The target is a cyclic nucleotide-binding domain-containing protein from Betaproteobacteria.

Target sequence: MWILSLLKPDPPLASHFMPGKIHHVPAGCALFEEGDAGDTMYILTHGSAEISSPARAVEPLGPGAIVGELSLVAPGPRPATVKARQDCEFVAVDARSFQDIVRDNPAFALEVMRSLARRLPATPQG

Starting nanobody, numbered sequentially along the chain: EVQLVESGGGLVQAGGSLRLSCAASGSISSIFLMGWYRQAPGKQRVVVASILINGNTSYSNSVKGRFTISRDNAKNTVYLQMNSLKPEDTAVYYCWLITLSQDFYWGQGTQVTVSS

Here is the predicted structure of the unmutated complex.
Amino acid sequence: MWILSLLKPDPPLASHFMPGKIHHVPAGCALFEEGDAGDTMYILTHGSAEISSPARAVEPLGPGAIVGELSLVAPGPRPATVKARQDCEFVAVDARSFQDIVRDNPAFALEVMRSLARRLPATPQG
Amino acid sequence: EVQLVESGGGLVQAGGSLRLSCAASGSISSIFLMGWYRQAPGKQRVVVASILINGNTSYSNSVKGRFTISRDNAKNTVYLQMNSLKPEDTAVYYCWLITLSQDFYWGQGTQVTVSS
Repeated sequence: MWILSLLKPDPPLASHFMPGKIHHVPAGCALFEEGDAGDTMYILTHGSAEISSPARAVEPLGPGAIVGELSLVAPGPRPATVKARQDCEFVAVDARSFQDIVRDNPAFALEVMRSLARRLPATPQG
Repeated sequence: EVQLVESGGGLVQAGGSLRLSCAASGSISSIFLMGWYRQAPGKQRVVVASILINGNTSYSNSVKGRFTISRDNAKNTVYLQMNSLKPEDTAVYYCWLITLSQDFYWGQGTQVTVSS
């Protein structure tokens, strides 16, 4: 384990997911890809993007959209790719900031849960 | 309908200061995130600053240390204090906001012109 940790590159400084950090993603580039490690959600503040996964058709995203909320709730591999259709700006919201916001604004937790529900795969039949 | 009204723009000499305001009116739920971007003629839009409902701020590198974003949640208003202005800060400044229910709104912009 220790030797394998020495062989892995550190994540870039931009991936530290600082609260309120503005993330610029050029057209054609991904904010994150399926399988990437993650623990932060993002809010699209400018531009247009799309979210896709093997289980679901491509969903277009406009400003106000929440992405990455599953990995904020349950840290681990990203279940989907978010790709910029045009130059985009995102604001990162880490778990601490999310908890602070929900404390005073519990309805926001429901909005995040609705976003999660919209993006879950259909329940398998049989 | 929600409307955003920017104010405080104008003409100022380099080294001067301006304070922009943007007030949200209408039937609006709690504002999750507010911010500013700017666009100079013939150039791409650039982000300036944002502020979360919990008060956390973020700035572009070009304005860090010179600009301060703040908000008054009771008035649904965001402010941008711009100090040590440079000619390259000349642009139309647009406010924007996102509500806790993920609605996005933006204003019509206010002109800031910084003369050398």

All structures and binding effects described here were predicted by computation, and none was measured in a laboratory.

The first variant combined F32D in CDR1 with L52R in CDR2. Predicted binding was much weaker than for the starting template, and no reliable pose emerged. The binder's F32 had rested against target I43, I101 and F108, while its L52 grazed target V93. Both substitutions brought charge to a hydrophobic surface, which probably meant shedding water with nothing in return, though their effects could not be separated.

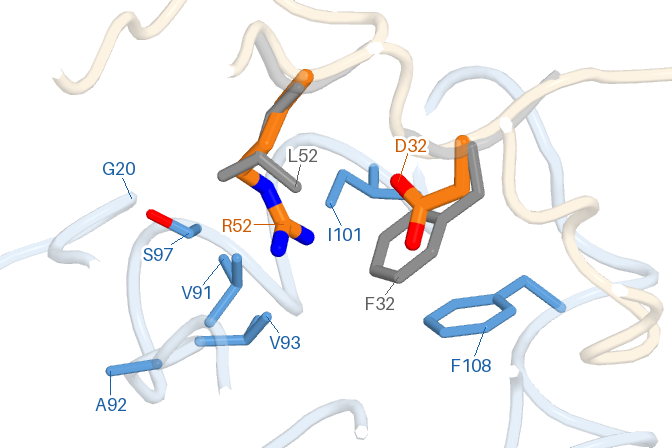
F32D and L52R laid onto the template's pose near target V93, I101 and F108, with old side chains in gray, new ones in orange and target residues in blue. Throughout, dashed lines are the polar contacts of just the one model drawn; the text goes by what most predictions agree on, which may be fewer bonds.

S58R together with L100G was strongly disfavored by the calculation, leaving the binder without a dependable placement. Binder S58 had hydrogen-bonded to the backbone of target G20 and fitted against G20, K21 and I22. In CDR3, L100 had covered target N105 and F108. Arginine may have crowded the first site, and glycine left no side chain to cover the second.

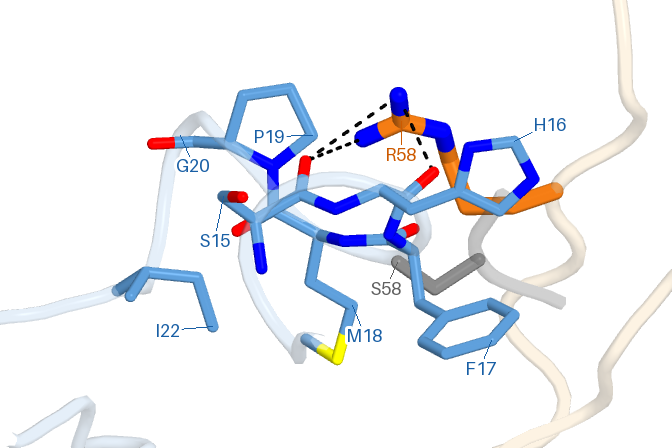
S58R with target residues including F17, P19, G20 and I22.

L52H on its own gave a much poorer predicted binder, with no trustworthy pose. The leucine's slight contact with target V93 hardly explained so large an effect. One possibility is that the spot needs a nonpolar side chain and suits neither histidine's polar ring nor the arginine tried earlier.

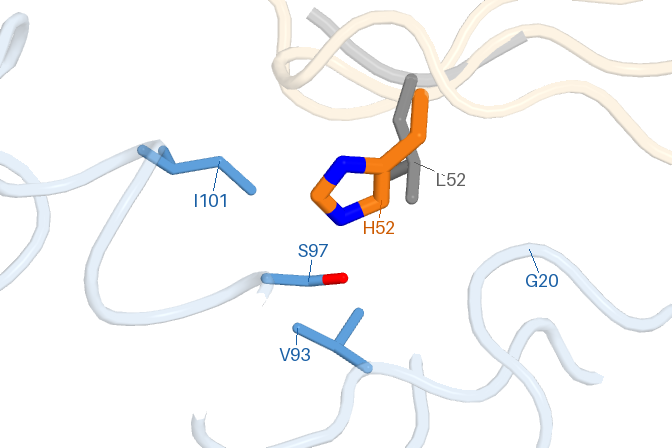
L52H laid onto the template's pose beside target G20, V93, S97 and I101.

The single substitution S58L was predicted to impair binding severely, and the complex could not be modelled with confidence. Leucine removed the hydroxyl available to bond with target G20 and added bulk against that loop. Taken with the arginine variant, this suggested that binder position 58 needs a small or hydrogen-bonding residue.

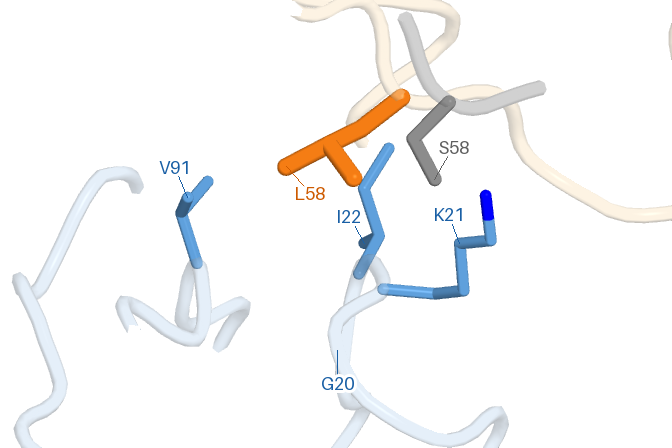
S58L next to target G20, K21, I22 and V91.

With S29G and L100F, predicted binding was stronger, and this variant became the template. Binder position 29 made no lasting contact before or after. F100 kept the leucine's partners, target N105 and F108, and binder Q102 picked up target G64. A broad ring meeting the target's aromatic F108 is the likelier explanation, although a glycine effect on the shape of CDR1 could not be excluded.

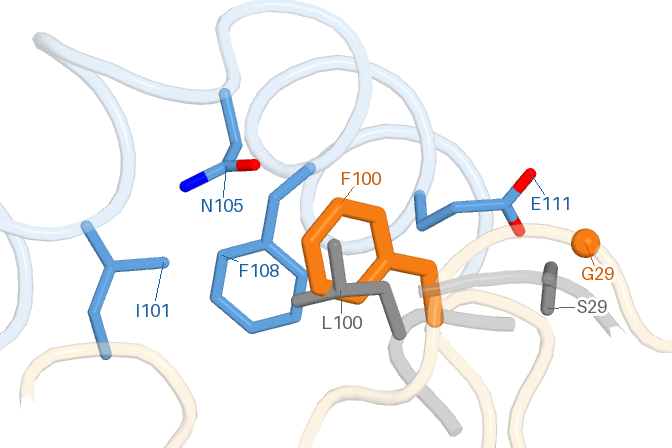
L100F, from the variant also carrying S29G, with target I101, N105, F108 and E111.

L33I plus Y59D was favored by the calculation, and both were carried forward. Binder L33 had touched target I43 and V91, whereas I33 kept only I43. Y59 had skimmed target G20 and I22, and D59 skimmed just I22. Elsewhere, binder I98 gained target T45 while L52 lost V93. These small exchanges did not account for the improvement or show which substitution produced it.

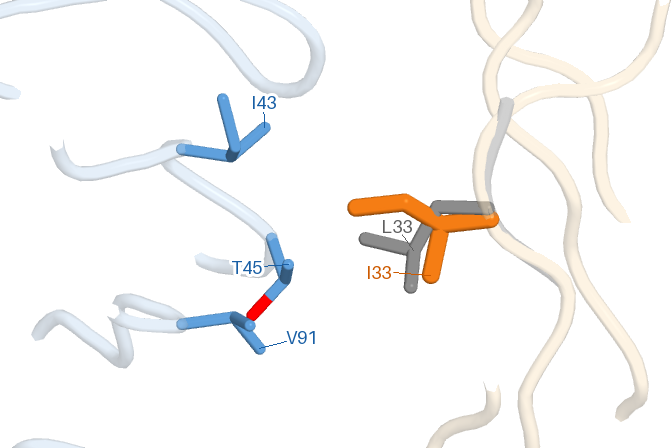
L33I against target I43, T45 and V91.

F32L alone made a better predicted binder and joined the template. In the preceding design, F32 had reached target I43 and F108, and leucine held both while also engaging I101. Binder I33 and L52 recovered their contacts with target V91 and V93, respectively, and F100 extended to target A107. The smaller, still hydrophobic side chain apparently let the surrounding surfaces settle together more closely.

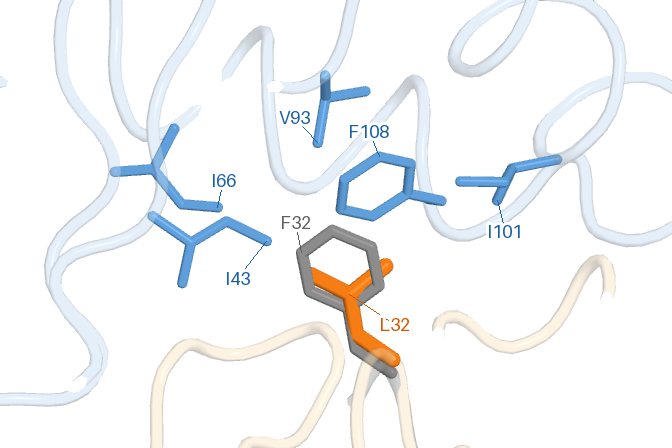
F32L among target I43, I66, V93, I101 and F108.

Next came F100N, for which predicted binding was much weaker. The phenylalanine had spanned target N105, A107 and F108, but asparagine reached only F108. Binder N54 gained target D100, while I33 and V47 lost target I43 and T45. A short polar amide seems a poor cover for this largely nonpolar patch, and as a lone substitution it showed how much the model depended on position 100.

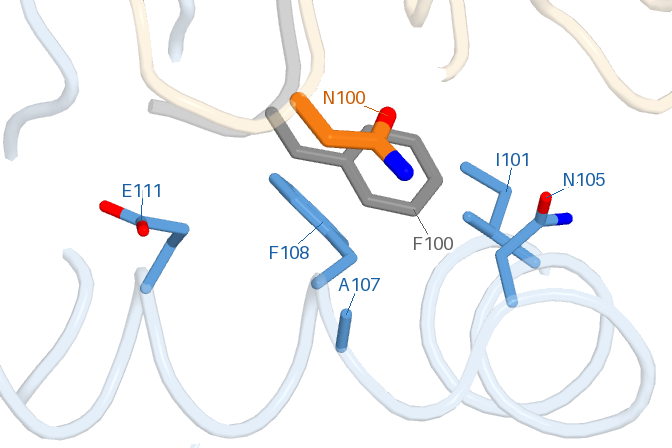
F100N with target I101, N105, A107, F108 and E111.

G55P in CDR2 was heavily disfavored by the calculation and yielded no reliable pose. The glycine had no steady contact with the target, so contacts offered no explanation. Glycine can adopt backbone angles closed to proline, and the substitution may have distorted the turn that positions binder I53, N54 and N56 against the helix bearing target S97 and I101.

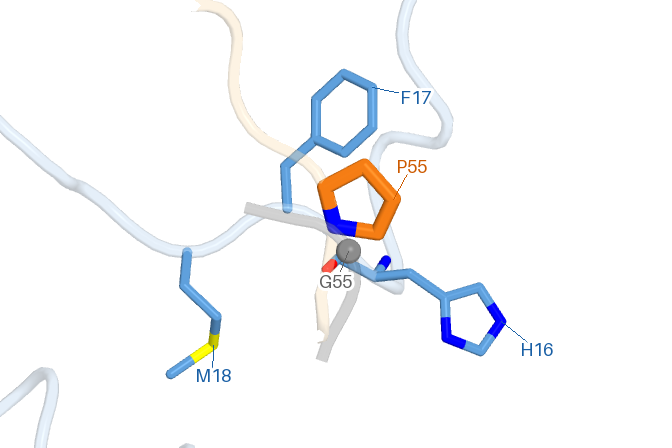
G55P near target H16, F17 and M18.

Pairing L32Y with Q102V was predicted to impair binding greatly, with no credible complex found. Binder L32 had sat among target I43, I101 and F108, where tyrosine would add both bulk and a hydroxyl. Binder Q102 had lain along target G64 and I66 and hydrogen-bonded to the I66 backbone, something a valine side chain cannot do. Either change could have been responsible.

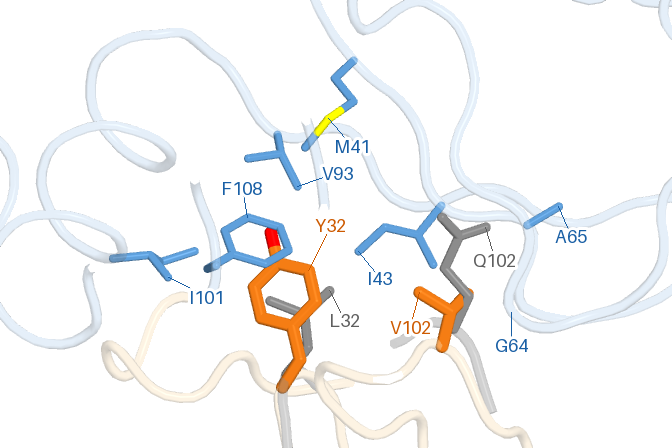
L32Y and Q102V laid onto the template's pose, with target residues including I43, G64, A65, I101 and F108.

The variant with D59P and F100S was a poorer predicted binder. Position 59 remained peripheral, its faint contacts with the target's G20–I22 loop shrinking to I22. Like asparagine, S100 retained target F108 but gave up N105 and A107. Binder I33 lost target I43, V47 traded I22 and T45 for H46, and I53 and N54 gained N105 and D100. Loss of the ring was the probable cause, though the contacts did not explain why the drop was milder than with F100N.

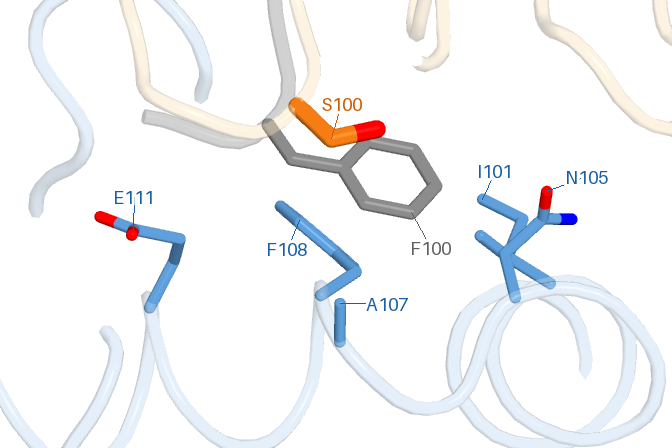
F100S with target I101, N105, A107, F108 and E111.

Predicted binding was weaker with S50T and F104Y. Binder S50 had only brushed target V91, while threonine pressed against both V91 and I22. Y104 stayed on target P63, as the phenylalanine had, and binder N54 gained target D100. The added contacts thus brought no net benefit. The extra methyl may have crowded the interface, or the new hydroxyl may have lacked a partner.

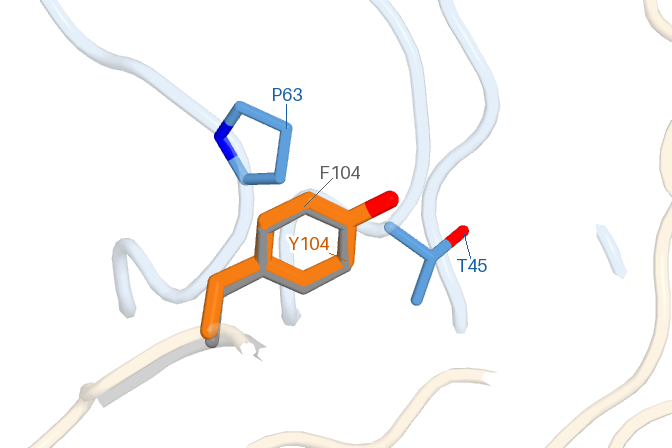
F104Y beside target T45 and P63.

T57E with I98R was strongly disfavored by the calculation, and the binder adopted a different pose. The backbone hydrogen bond from binder T57 to target G20 disappeared, leaving E57 with no steady contact. Binder I98 had rested on target T45 and G64. Arginine kept G64 and bonded to the P63 backbone, but left T45. A long, charged side chain may not fit where isoleucine lay, although the glutamate could also have driven the move.

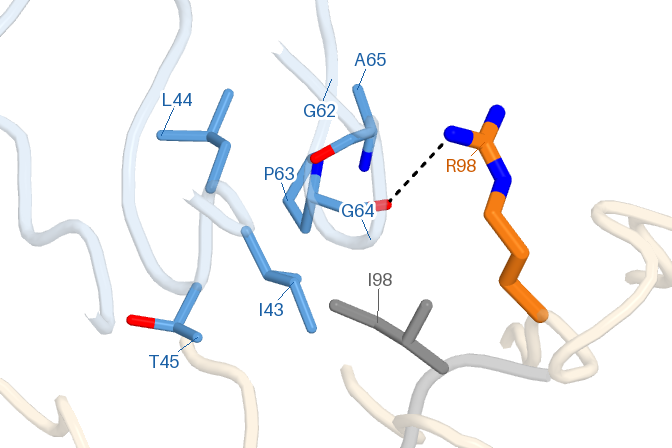
I98R with target residues including I43, T45, P63 and G64.

N54R combined with I98V was predicted to impair binding. Binder N54 had touched target I101. Arginine kept that contact, added target D100 and formed a salt bridge with target D104, but also came near the like charge of target R103. V98 exchanged target T45 for I43 while keeping G64. Binder S58 gained target I22 and a bond to the G20 backbone, whereas V47 lost T45 and N56 lost its hydrogen bond to S97. The exposed salt bridge was presumably worth less than the repulsion and lost contacts cost.

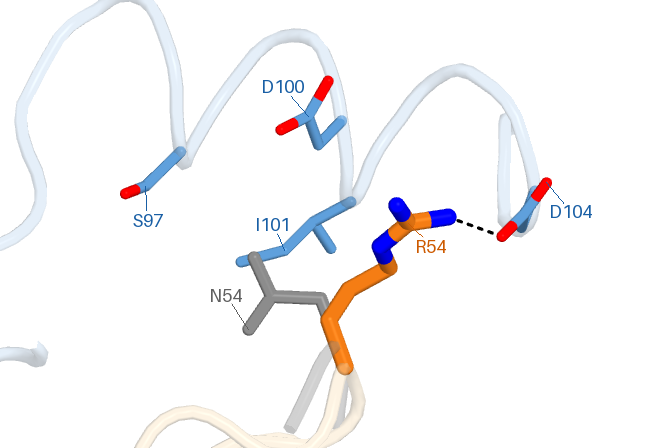
N54R with target S97, D100, I101 and D104.

I33F and D59K produced a much poorer predicted binder whose position on the target was unresolved. Binder I33 had fitted against target I43 and V91, where a phenyl ring may be too large. D59 had only skirted the target's G20–I22 loop, but lysine could have introduced repulsion from target K21. The pair did not distinguish these explanations.

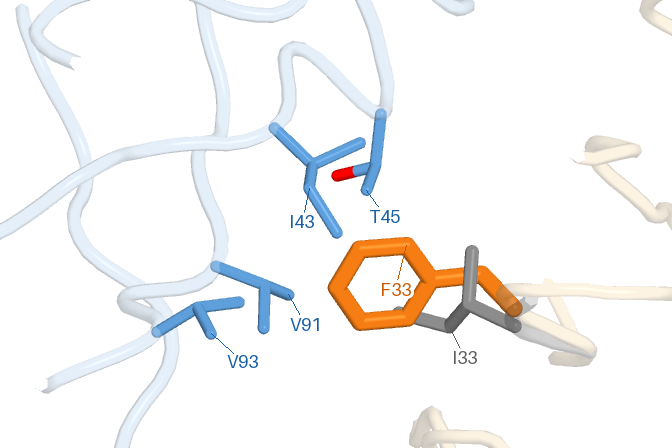
I33F laid onto the template's pose near target I43, T45, V91 and V93.

D59E with S101G left predicted binding about the same, so the template was retained. E59 kept the negative charge and a glancing contact with target I22, though not those with G20 and K21. Binder position 101 grazed target E111 as either serine or glycine, and binder V47 lost target T45. Both positions lay at the rim, where modest changes plausibly matter little.

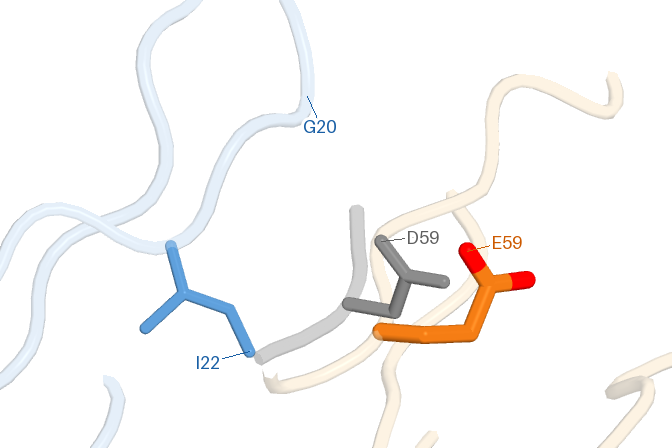
D59E beside target G20 and I22.

For I53Y with F104Y, predicted binding was weaker and the pose shifted. The tyrosines kept their predecessors' partners, target I101 and P63, respectively. However, binder L32 lost target I101 and F108, and I33 slid from target I43 toward I22 and T45. Binder S30 gained a hydrogen bond to target N105. The larger residue at 53 may have levered CDR1 off its hydrophobic patch, but F104Y, now present in two disfavored pairs, could have shared the blame.

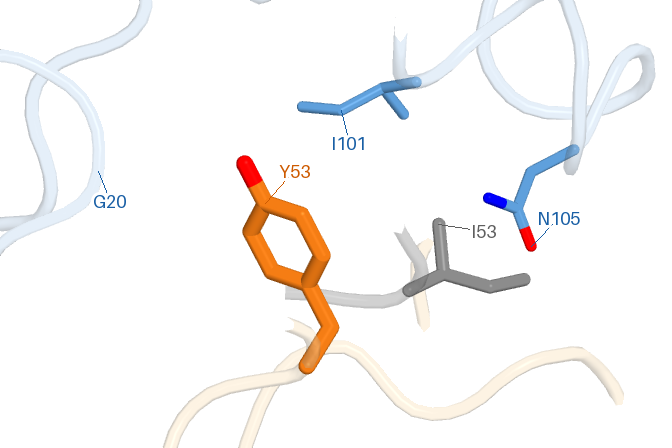
I53Y near target G20, I101 and N105.

The best design overall was the template established by F32L, which carried S29G, F32L, L33I, Y59D and L100F. Its predicted binding was much stronger than that of the starting nanobody, and its interface was modelled with confidence.

Final sequence: EVQLVESGGGLVQAGGSLRLSCAASGSIGSILIMGWYRQAPGKQRVVVASILINGNTSDSNSVKGRFTISRDNAKNTVYLQMNSLKPEDTAVYYCWLITFSQDFYWGQGTQVTVSS

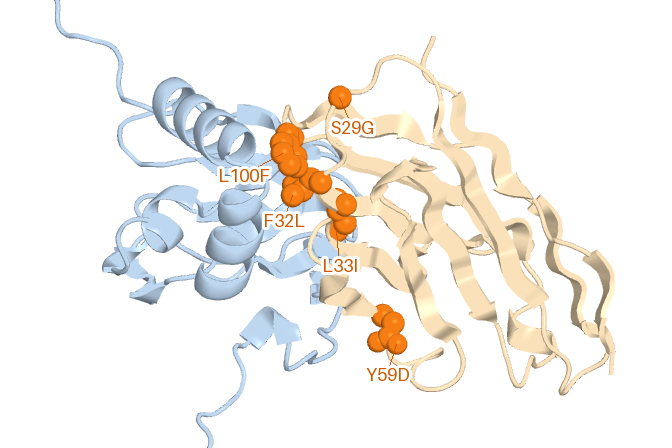
The whole final complex, with the target in pale blue, the binder in pale orange and the side chains that differ from the start as orange spheres.

The predictions favor a binder that covers this target's hydrophobic surface with side chains of well-matched size. The clearest preferences were leucine over phenylalanine at binder position 32, against target I43, I101 and F108, and a large hydrophobe at 100, with phenylalanine spanning target N105, A107 and F108. Around these, the favored design had aliphatic residues at 33 on target I43 and V91, at 52 on V93, at 53 on I101, and at 98 on T45 and G64. Binder F104 covered target P63, and framework residues Y37, R45, V47 and W96 met the strand around target T45 and H46.

The predictions also favor keeping the polar anchors: binder Q102 to the backbone of target I66, N56 to target S97, and the T57 backbone to target G20, along with glycine at 55 and a small serine at 58. Aspartate or glutamate appeared acceptable at the peripheral position 59. On single-substitution evidence, the things to avoid are histidine at 52, proline at 55, leucine at 58 and asparagine at 100. Paired variants argue more tentatively against charge at 32, 52 or 98, extra bulk at 32, 33, 50 or 53, and tyrosine at 104. New salt bridges or hydrogen bonds brought no predicted gain when the existing fit was disturbed.